# Changing a minibinder against a CRISPR-associated protein

The target is a CRISPR-associated protein from Bacteroidota, possibly a single domain of it.

Target sequence: MLLNLSNHPSSSWPESQVKAATHQYQTVDDLPFPQINPEWDDDQIEQLAEEYEIKIRKINPQAVHLMGEMTFTFKLVNRLKSIGIPCIASTTERIATEDSNGNKTSVFQFVRFRTY

Starting binder sequence: MSRRDRLTPEQQQLLENFRQYARDQWDYARSGGTGPGDADPADFPDFDLDDDAAFDELFARFERQLRA

This is the structural model for those sequences.
Amino acid sequence: MLLNLSNHPSSSWPESQVKAATHQYQTVDDLPFPQINPEWDDDQIEQLAEEYEIKIRKINPQAVHLMGEMTFTFKLVNRLKSIGIPCIASTTERIATEDSNGNKTSVFQFVRFRTY
Amino acid sequence: MSRRDRLTPEQQQLLENFRQYARDQWDYARSGGTGPGDADPADFPDFDLDDDAAFDELFARFERQLRA
């Protein structure tokens, strides 16, 4: 099972991303990414990372898909790797498109998972 | 030996991989990126995404945390 800890629930993932995840990890479960209070200092972020390490250890996933606020993400990735839990992220490619009115839009297409 | 030589090979690899991930997410957030698994400006509430020096300071903070 892949544990998705990001702001994008797996129900919103494109089919290619879901297929890549289920091919390697069989299932995907979601854990909402916490809101990081901008007033918090480093010790408060570290404490939250410890709480999530404990939760994730109990869940015991094959890997954690982790994307979000950088200070929390770094601390949690460091903690999870130290206890042998792999961490991955999604990569995307920006595809510029243009509608019939000449308006430019961008679509981000899932490319692959990448390890931390 | 320097302080950099005290990091384990695993810690050095984490810093390198994380720097690439962090740069990619910073650039996506600056462009107003959308889509599954992508960061957006709300993921960087404390940082001016148009300030490249802010990115370097954030990353220097991560390295100091590993060495502490």

All structures and effects on binding described here are computed, and none has been tested experimentally.

## Trial 1: Asp24 to Leu, Phe47 to Leu

Changing the binder's Asp24, in helix 1, and Phe47, in the loop, to Leu is computed to be roughly neutral. Neither version docks convincingly, so there are no reliable contacts to compare. The starting design remains the template, the best design so far, on which each trial builds.

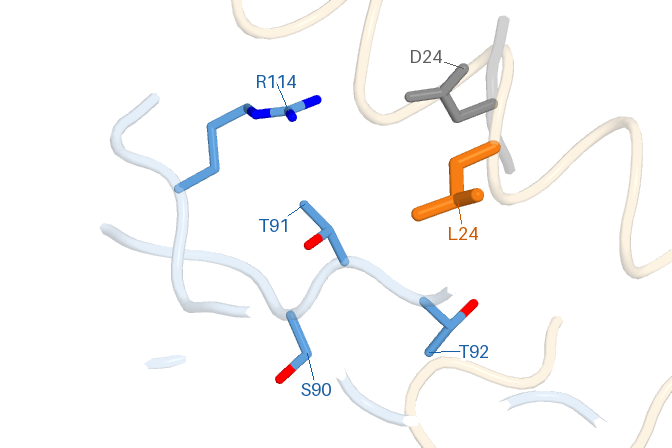
Asp24 to Leu near target Ser90, Thr91, Thr92 and Arg114, with the old side chain gray, the new one orange and target residues blue. Here and below, any dashes link polar atoms that lie close in one sampled model; the text goes by what most predictions agree on, which may be fewer bonds.

## Trial 2: Gln20 to Tyr, Pro36 to Glu

With Gln20 to Tyr in helix 1 and Pro36 to Glu in the loop, expected binding is about the same. Contacts do emerge: Tyr20 grazes target Arg114, while Glu36 lies against target Pro14, Phe108 and Gln109 and hydrogen-bonds to the backbone of Phe108 and Phe110. They bring no clear advantage, and the template stays.

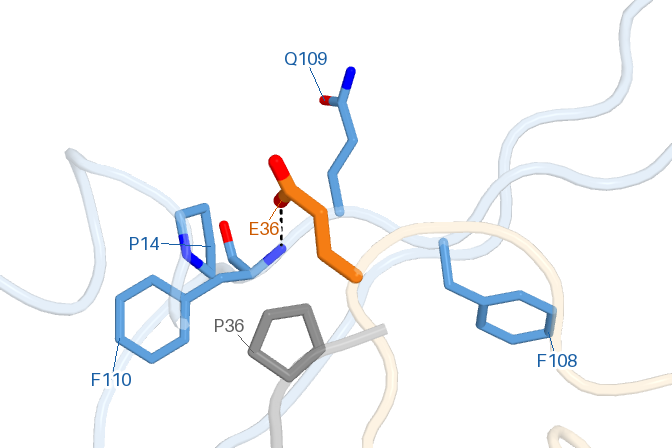
Pro36 to Glu beside target Pro14, Phe108, Gln109 and Phe110, with the old binder superimposed on the new pose.

## Trial 3: Gly37 to Asn, Gln65 to Glu

Gly37 to Asn in the loop, together with Gln65 to Glu in helix 2, is expected to give a much stronger binder. The previously uncertain placement gives way to a defined interface. Asn37 hydrogen-bonds to target Gln17 and rests against Met67 and Ser90. Glu65 lies along target Phe74 and Lys75 and forms a salt bridge with the lysine, despite the nearby negative charges of target Asp42 and Glu46. Either new anchor could be settling the pose, and both carry forward into the new template.

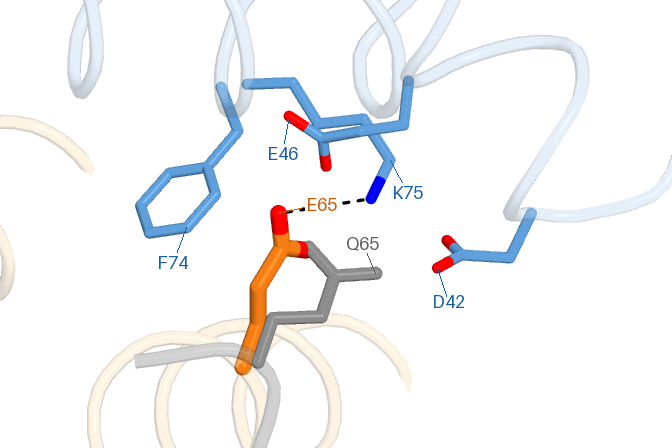
Gln65 to Glu among target Asp42, Glu46, Phe74 and Lys75.

## Trial 4: Asn17 to Val, Asp43 to Tyr

The pairing of Asn17 to Val in helix 1 with Asp43 to Tyr in the loop is computed to be unfavorable. Asn17 touches target Tyr116 and hydrogen-bonds to its backbone; valine contacts Tyr116 and Arg114 but has no polar group for that bond. Tyr43 keeps the main-chain bond to target Met70 and the contact with Gly68, but trades Glu69 for packing against Met67 and Met70. The added hydrophobic contact apparently does not repay the polar losses.

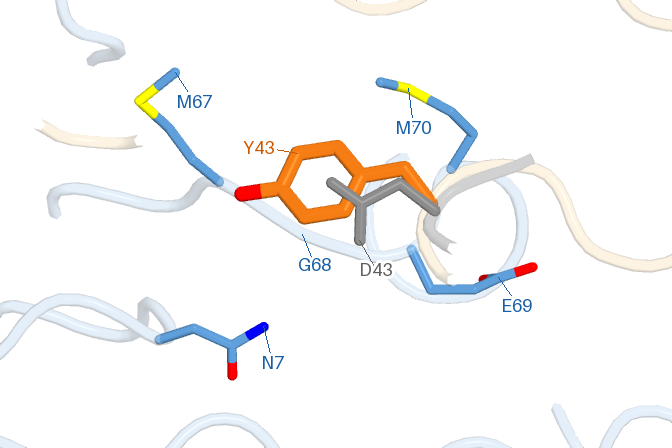
Asp43 to Tyr beside target Asn7, Met67, Gly68, Glu69 and Met70.

## Trial 5: Asp5 to Lys, Pro45 to Gly

A much stronger binder is expected from Asp5 to Lys, near the N terminus, combined with Pro45 to Gly in the loop. Position 5 has no persistent target contact either way, and Gly45 gives up proline's contact with target Glu69. The gains lie elsewhere: binder Gln25 now meets target Met67, and binder Asp38 gains a hydrogen bond to target His8. Glycine's flexibility may let the loop settle, though a charge effect from Lys5 cannot be excluded. Both changes join the template.

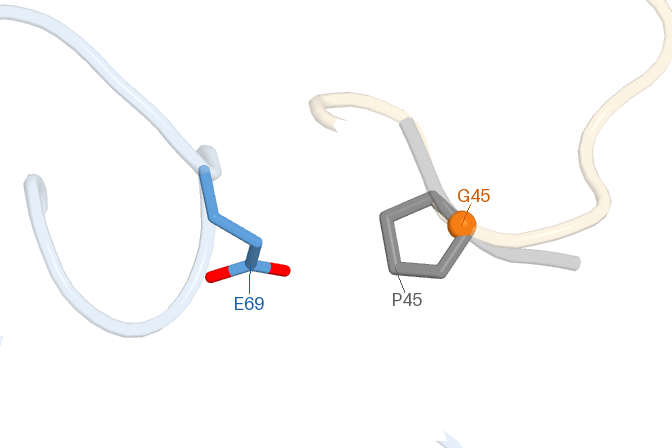
Pro45 to Gly next to target Glu69.

## Trial 6: Pro36 to Ile, Arg64 to Ala

Pro36 to Ile in the loop, with Arg64 to Ala in helix 2, is computed to be strongly unfavorable. Position 64 stays off the interface. Proline sits against target Pro14, Gln109 and Phe110, and isoleucine exchanges Gln109 for Thr92. Binder Gln25 and Ser31 lose their contacts with target Met67 and Phe108, while binder Tyr28 switches from packing against target Thr92 to hydrogen-bonding with it. This spreading disturbance suggests that the proline ring helps shape the loop.

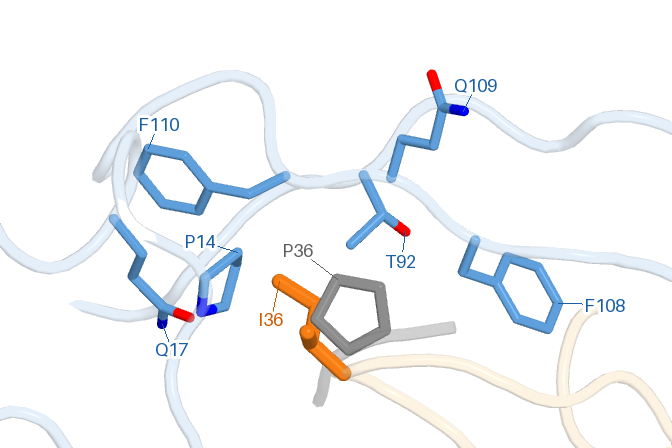
Pro36 to Ile among target Pro14, Gln17, Thr92, Phe108, Gln109 and Phe110.

## Trial 7: Asp38 to Val, Asp40 to Thr

Two loop changes, Asp38 to Val and Asp40 to Thr, yield what is expected to be a much weaker binder. Position 40 has no lasting target contact. Asp38 holds target His8 through both side chain and backbone, whereas valine loses both hydrogen bonds and meets target Phe108 instead. Binder Asn17 and Tyr21 also lose their bonds to the target backbone at Tyr116 and Gly68, consistent with a shift extending into helix 1.

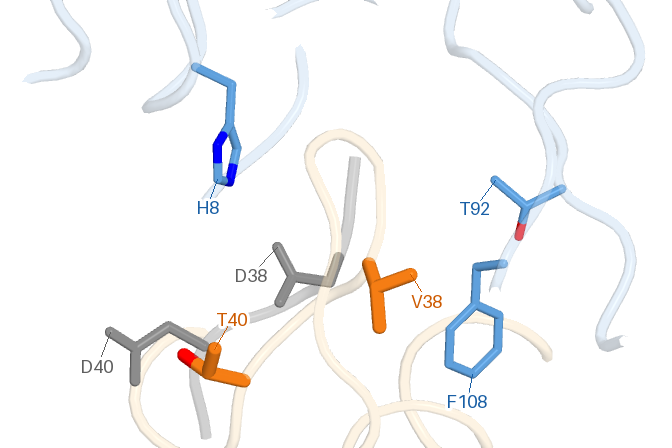
Asp38 to Val and Asp40 to Thr, shown with target His8, Thr92 and Phe108.

## Trial 8: Asp38 to Val, Leu49 to Val

Combining Asp38 to Val with Leu49 to Val, also in the loop, is computed to be highly unfavorable. Position 49 does not engage the target. Val38 again leaves target His8 for Phe108, and binder Tyr21 loses its bond to target Gly68. New contacts, including binder Pro36 against target His8 and binder Asn37 bonded to target Ser90, evidently do not compensate.

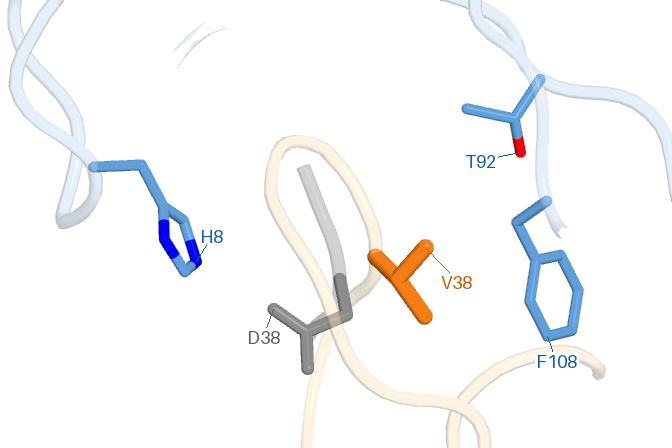
Asp38 to Val with target His8, Thr92 and Phe108.

## Trial 9: Asp27 to Leu, Tyr28 to Phe

The design carrying Asp27 to Leu and Tyr28 to Phe, both in helix 1, is expected to be a weaker binder. Position 27 makes no regular target contact. Tyr28 spans target Thr92 and Phe108, but phenylalanine, lacking the hydroxyl, reaches only Phe108. Binder Gln25 also parts from target Met67.

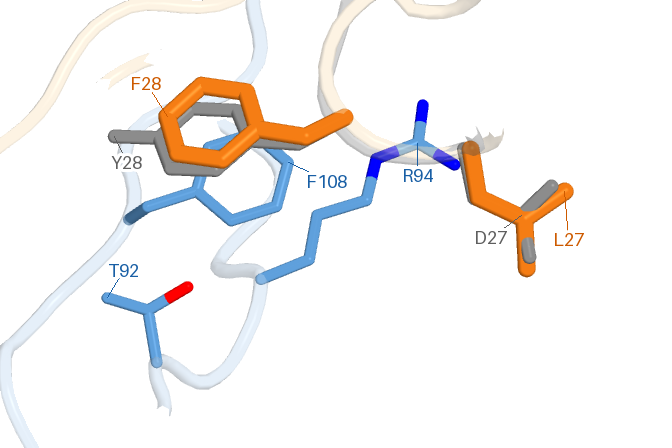
Tyr28 to Phe and Asp27 to Leu near target Thr92, Arg94 and Phe108.

## Trial 10: Tyr28 to Phe, Asp50 to His

Tyr28 to Phe alongside Asp50 to His in the loop is computed to be unfavorable. Neither residue at position 50 holds the target, and the same contacts with target Thr92 and Met67 disappear. The recurrence with a different partner change suggests that tyrosine's extra reach matters.

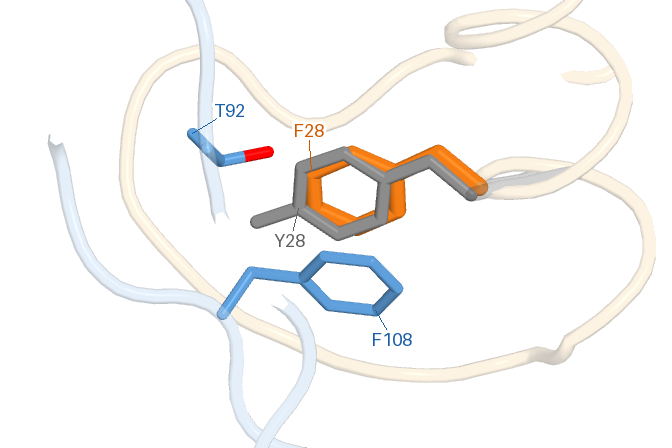
Tyr28 to Phe beside target Thr92 and Phe108.

## Trial 11: Glu16 to Arg, Pro36 to Ile

When Glu16 to Arg in helix 1 accompanies Pro36 to Ile, a far weaker binder is expected. Position 16 remains clear of the target. Ile36 again swaps target Gln109 for Thr92, and binder Gln25, Tyr28 and Ser31 each lose a packing contact. Repeating the pattern of trial 6 makes isoleucine the likely cause.

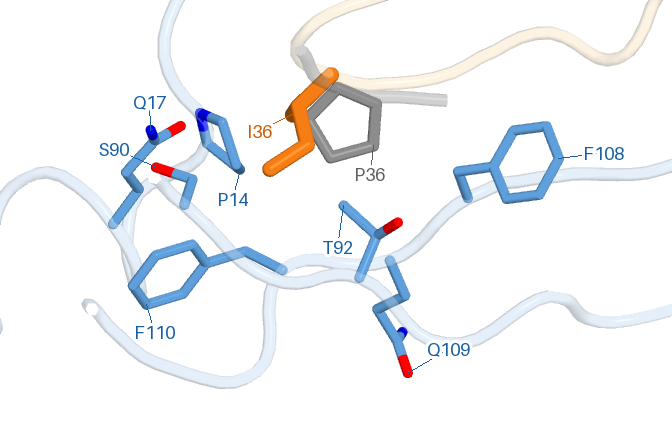
Pro36 to Ile with target Pro14, Gln17, Ser90, Thr92, Phe108, Gln109 and Phe110.

## Trial 12: Ser2 to Asn, Asp38 to Val

Ser2 to Asn at the N terminus, plus Asp38 to Val, is computed to be very unfavorable. Position 2 has no stable target contact, while Val38 once more forfeits the bonds to target His8 and binder Tyr21 releases target Gly68. Similar losses with three different partner changes point to Asp38 as an anchor.

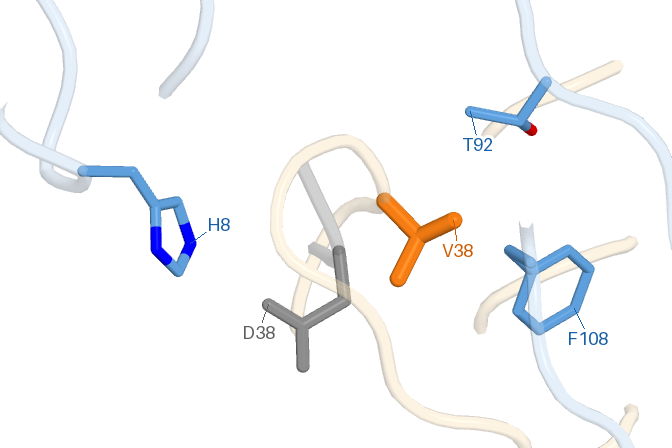
Asp38 to Val alongside target His8, Thr92 and Phe108.

## Trial 13: Gln20 to Arg, Gly33 to Ala

Gln20 to Arg in helix 1 and Gly33 to Ala in the loop leave expected binding essentially unchanged. Arg20 contacts target Arg114 more fully than glutamine does, but brings like charges together. Ala33 rests on target Phe108, which glycine only brushes, and binder Pro36 gains contact there too. However, binder Ser31 leaves that ring, and binder Thr34 loses its main-chain bonds to target Ser106 and Phe108. Gains and losses may cancel, and the template is retained.

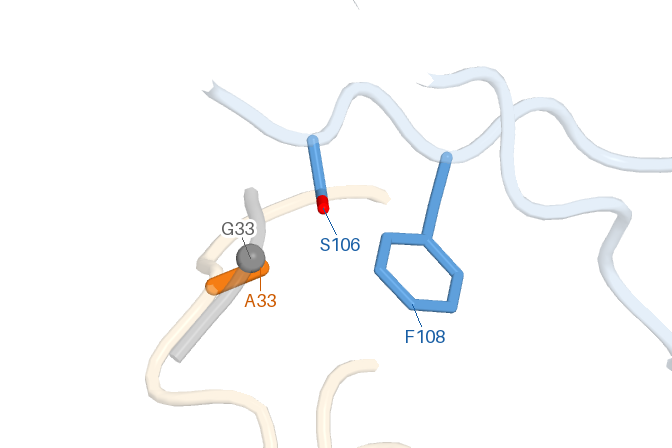
Gly33 to Ala next to target Ser106 and Phe108.

## Trial 14: Tyr28 to Phe, Glu65 to Asp

With Tyr28 to Phe and, in helix 2, Glu65 to Asp, the design is expected to be a much weaker binder. Phe28 again misses target Thr92. Asp65 keeps the salt bridge to target Lys75 and stays near Asp42 and Glu46, but no longer packs against Phe74 and Lys75. The decline exceeds those of the other Phe28 variants, suggesting that glutamate's length counts as well as its charge.

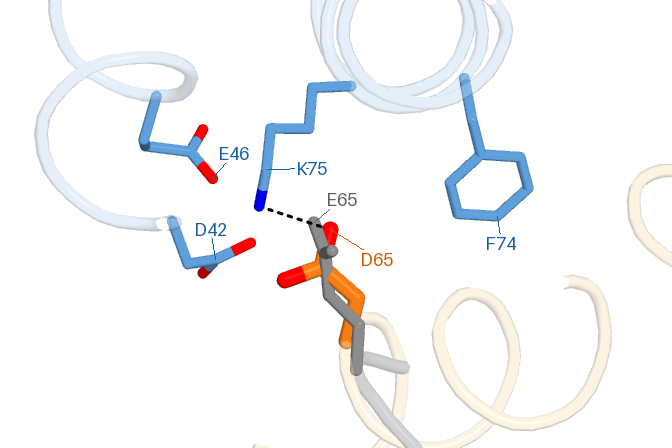
Glu65 to Asp among target Asp42, Glu46, Phe74 and Lys75.

## Trial 15: Leu14 to Asn, Thr34 to Met

Changing Leu14 to Asn in helix 1 and Thr34 to Met in the loop is computed to be strongly unfavorable. Leucine nestles among target Phe74, Asn78, Lys81 and Tyr116; polar asparagine keeps only Lys81, adding a hydrogen bond to it. Met34 merely skims target Phe108, without threonine's main-chain bonds, and binder Asp38 loses a bond to target His8. Both sites suffer, although trial 13 shows that losing those main-chain bonds need not be costly.

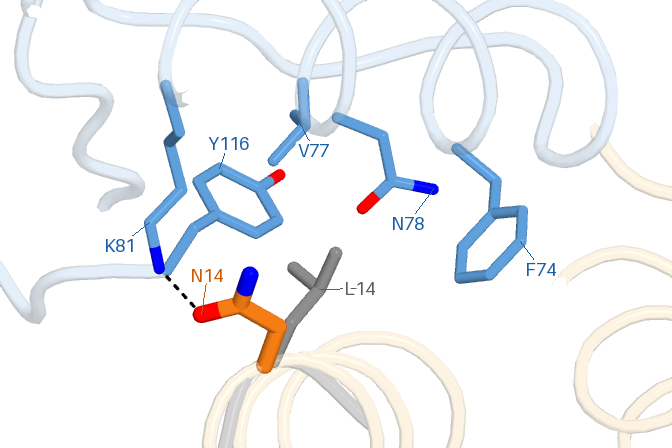
Leu14 to Asn among target Phe74, Val77, Asn78, Lys81 and Tyr116.

## Trial 16: Asp50 to His, Leu58 to Met

Asp50 to His in the loop, with Leu58 to Met in helix 2, is expected to make a stronger binder. Position 50 again stays off the interface. Leu58 only just reaches target Met70, whereas the longer, flexible methionine settles against it. That closer fit is the plausible explanation, although the two changes are not separated. Both are kept.

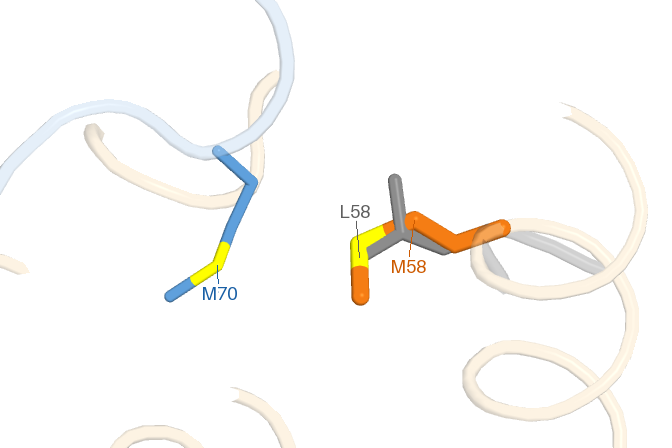
Leu58 to Met beside target Met70.

## What this target wants from a binder

The best design combines the changes from trials 3, 5 and 16. It has a confidently modeled interface and is expected to be a much stronger binder than the start.

Final binder sequence: MSRRKRLTPEQQQLLENFRQYARDQWDYARSGGTGPNDADPADFGDFDLHDDAAFDEMFARFERELRA

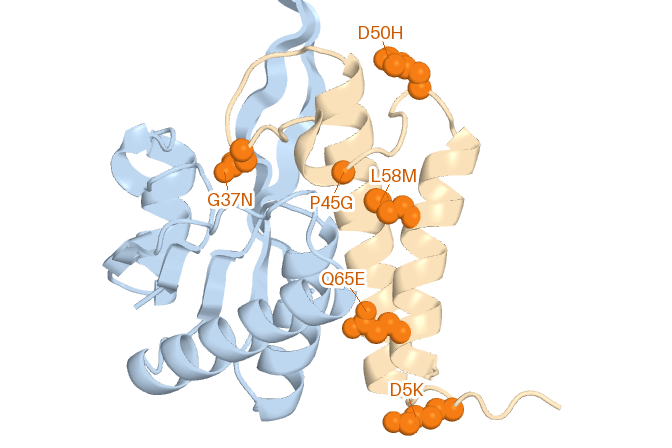
The whole final complex, with the target pale blue, the binder pale orange and side chains that differ from the start as orange spheres.

The predictions favor hydrophobic cover for target Met70, Phe74 and Tyr116, supplied by binder Leu14, Leu15, Phe18, Tyr21, Phe44, Met58, Phe62 and Leu66, although most of these positions go unvaried. Binder Tyr28 and Pro36 cover a second patch around target Thr92, Phe108 and Phe110.

Around these patches, the models favor well-placed polar groups: binder Asn17 and Asp43 bonding to the target backbone, Asn37 to target Gln17, Asp38 to target His8, and a full-length Glu65 reaching target Lys75. Binder Asp24 adds a salt bridge to target Arg114, and a flexible Gly45 may help the loop fit.

The predictions argue against Val at binder position 38, Ile at 36, Phe at 28 and Asp at 65 and, less certainly, against a polar residue at 14 or hydrophobic replacements at 17 and 43.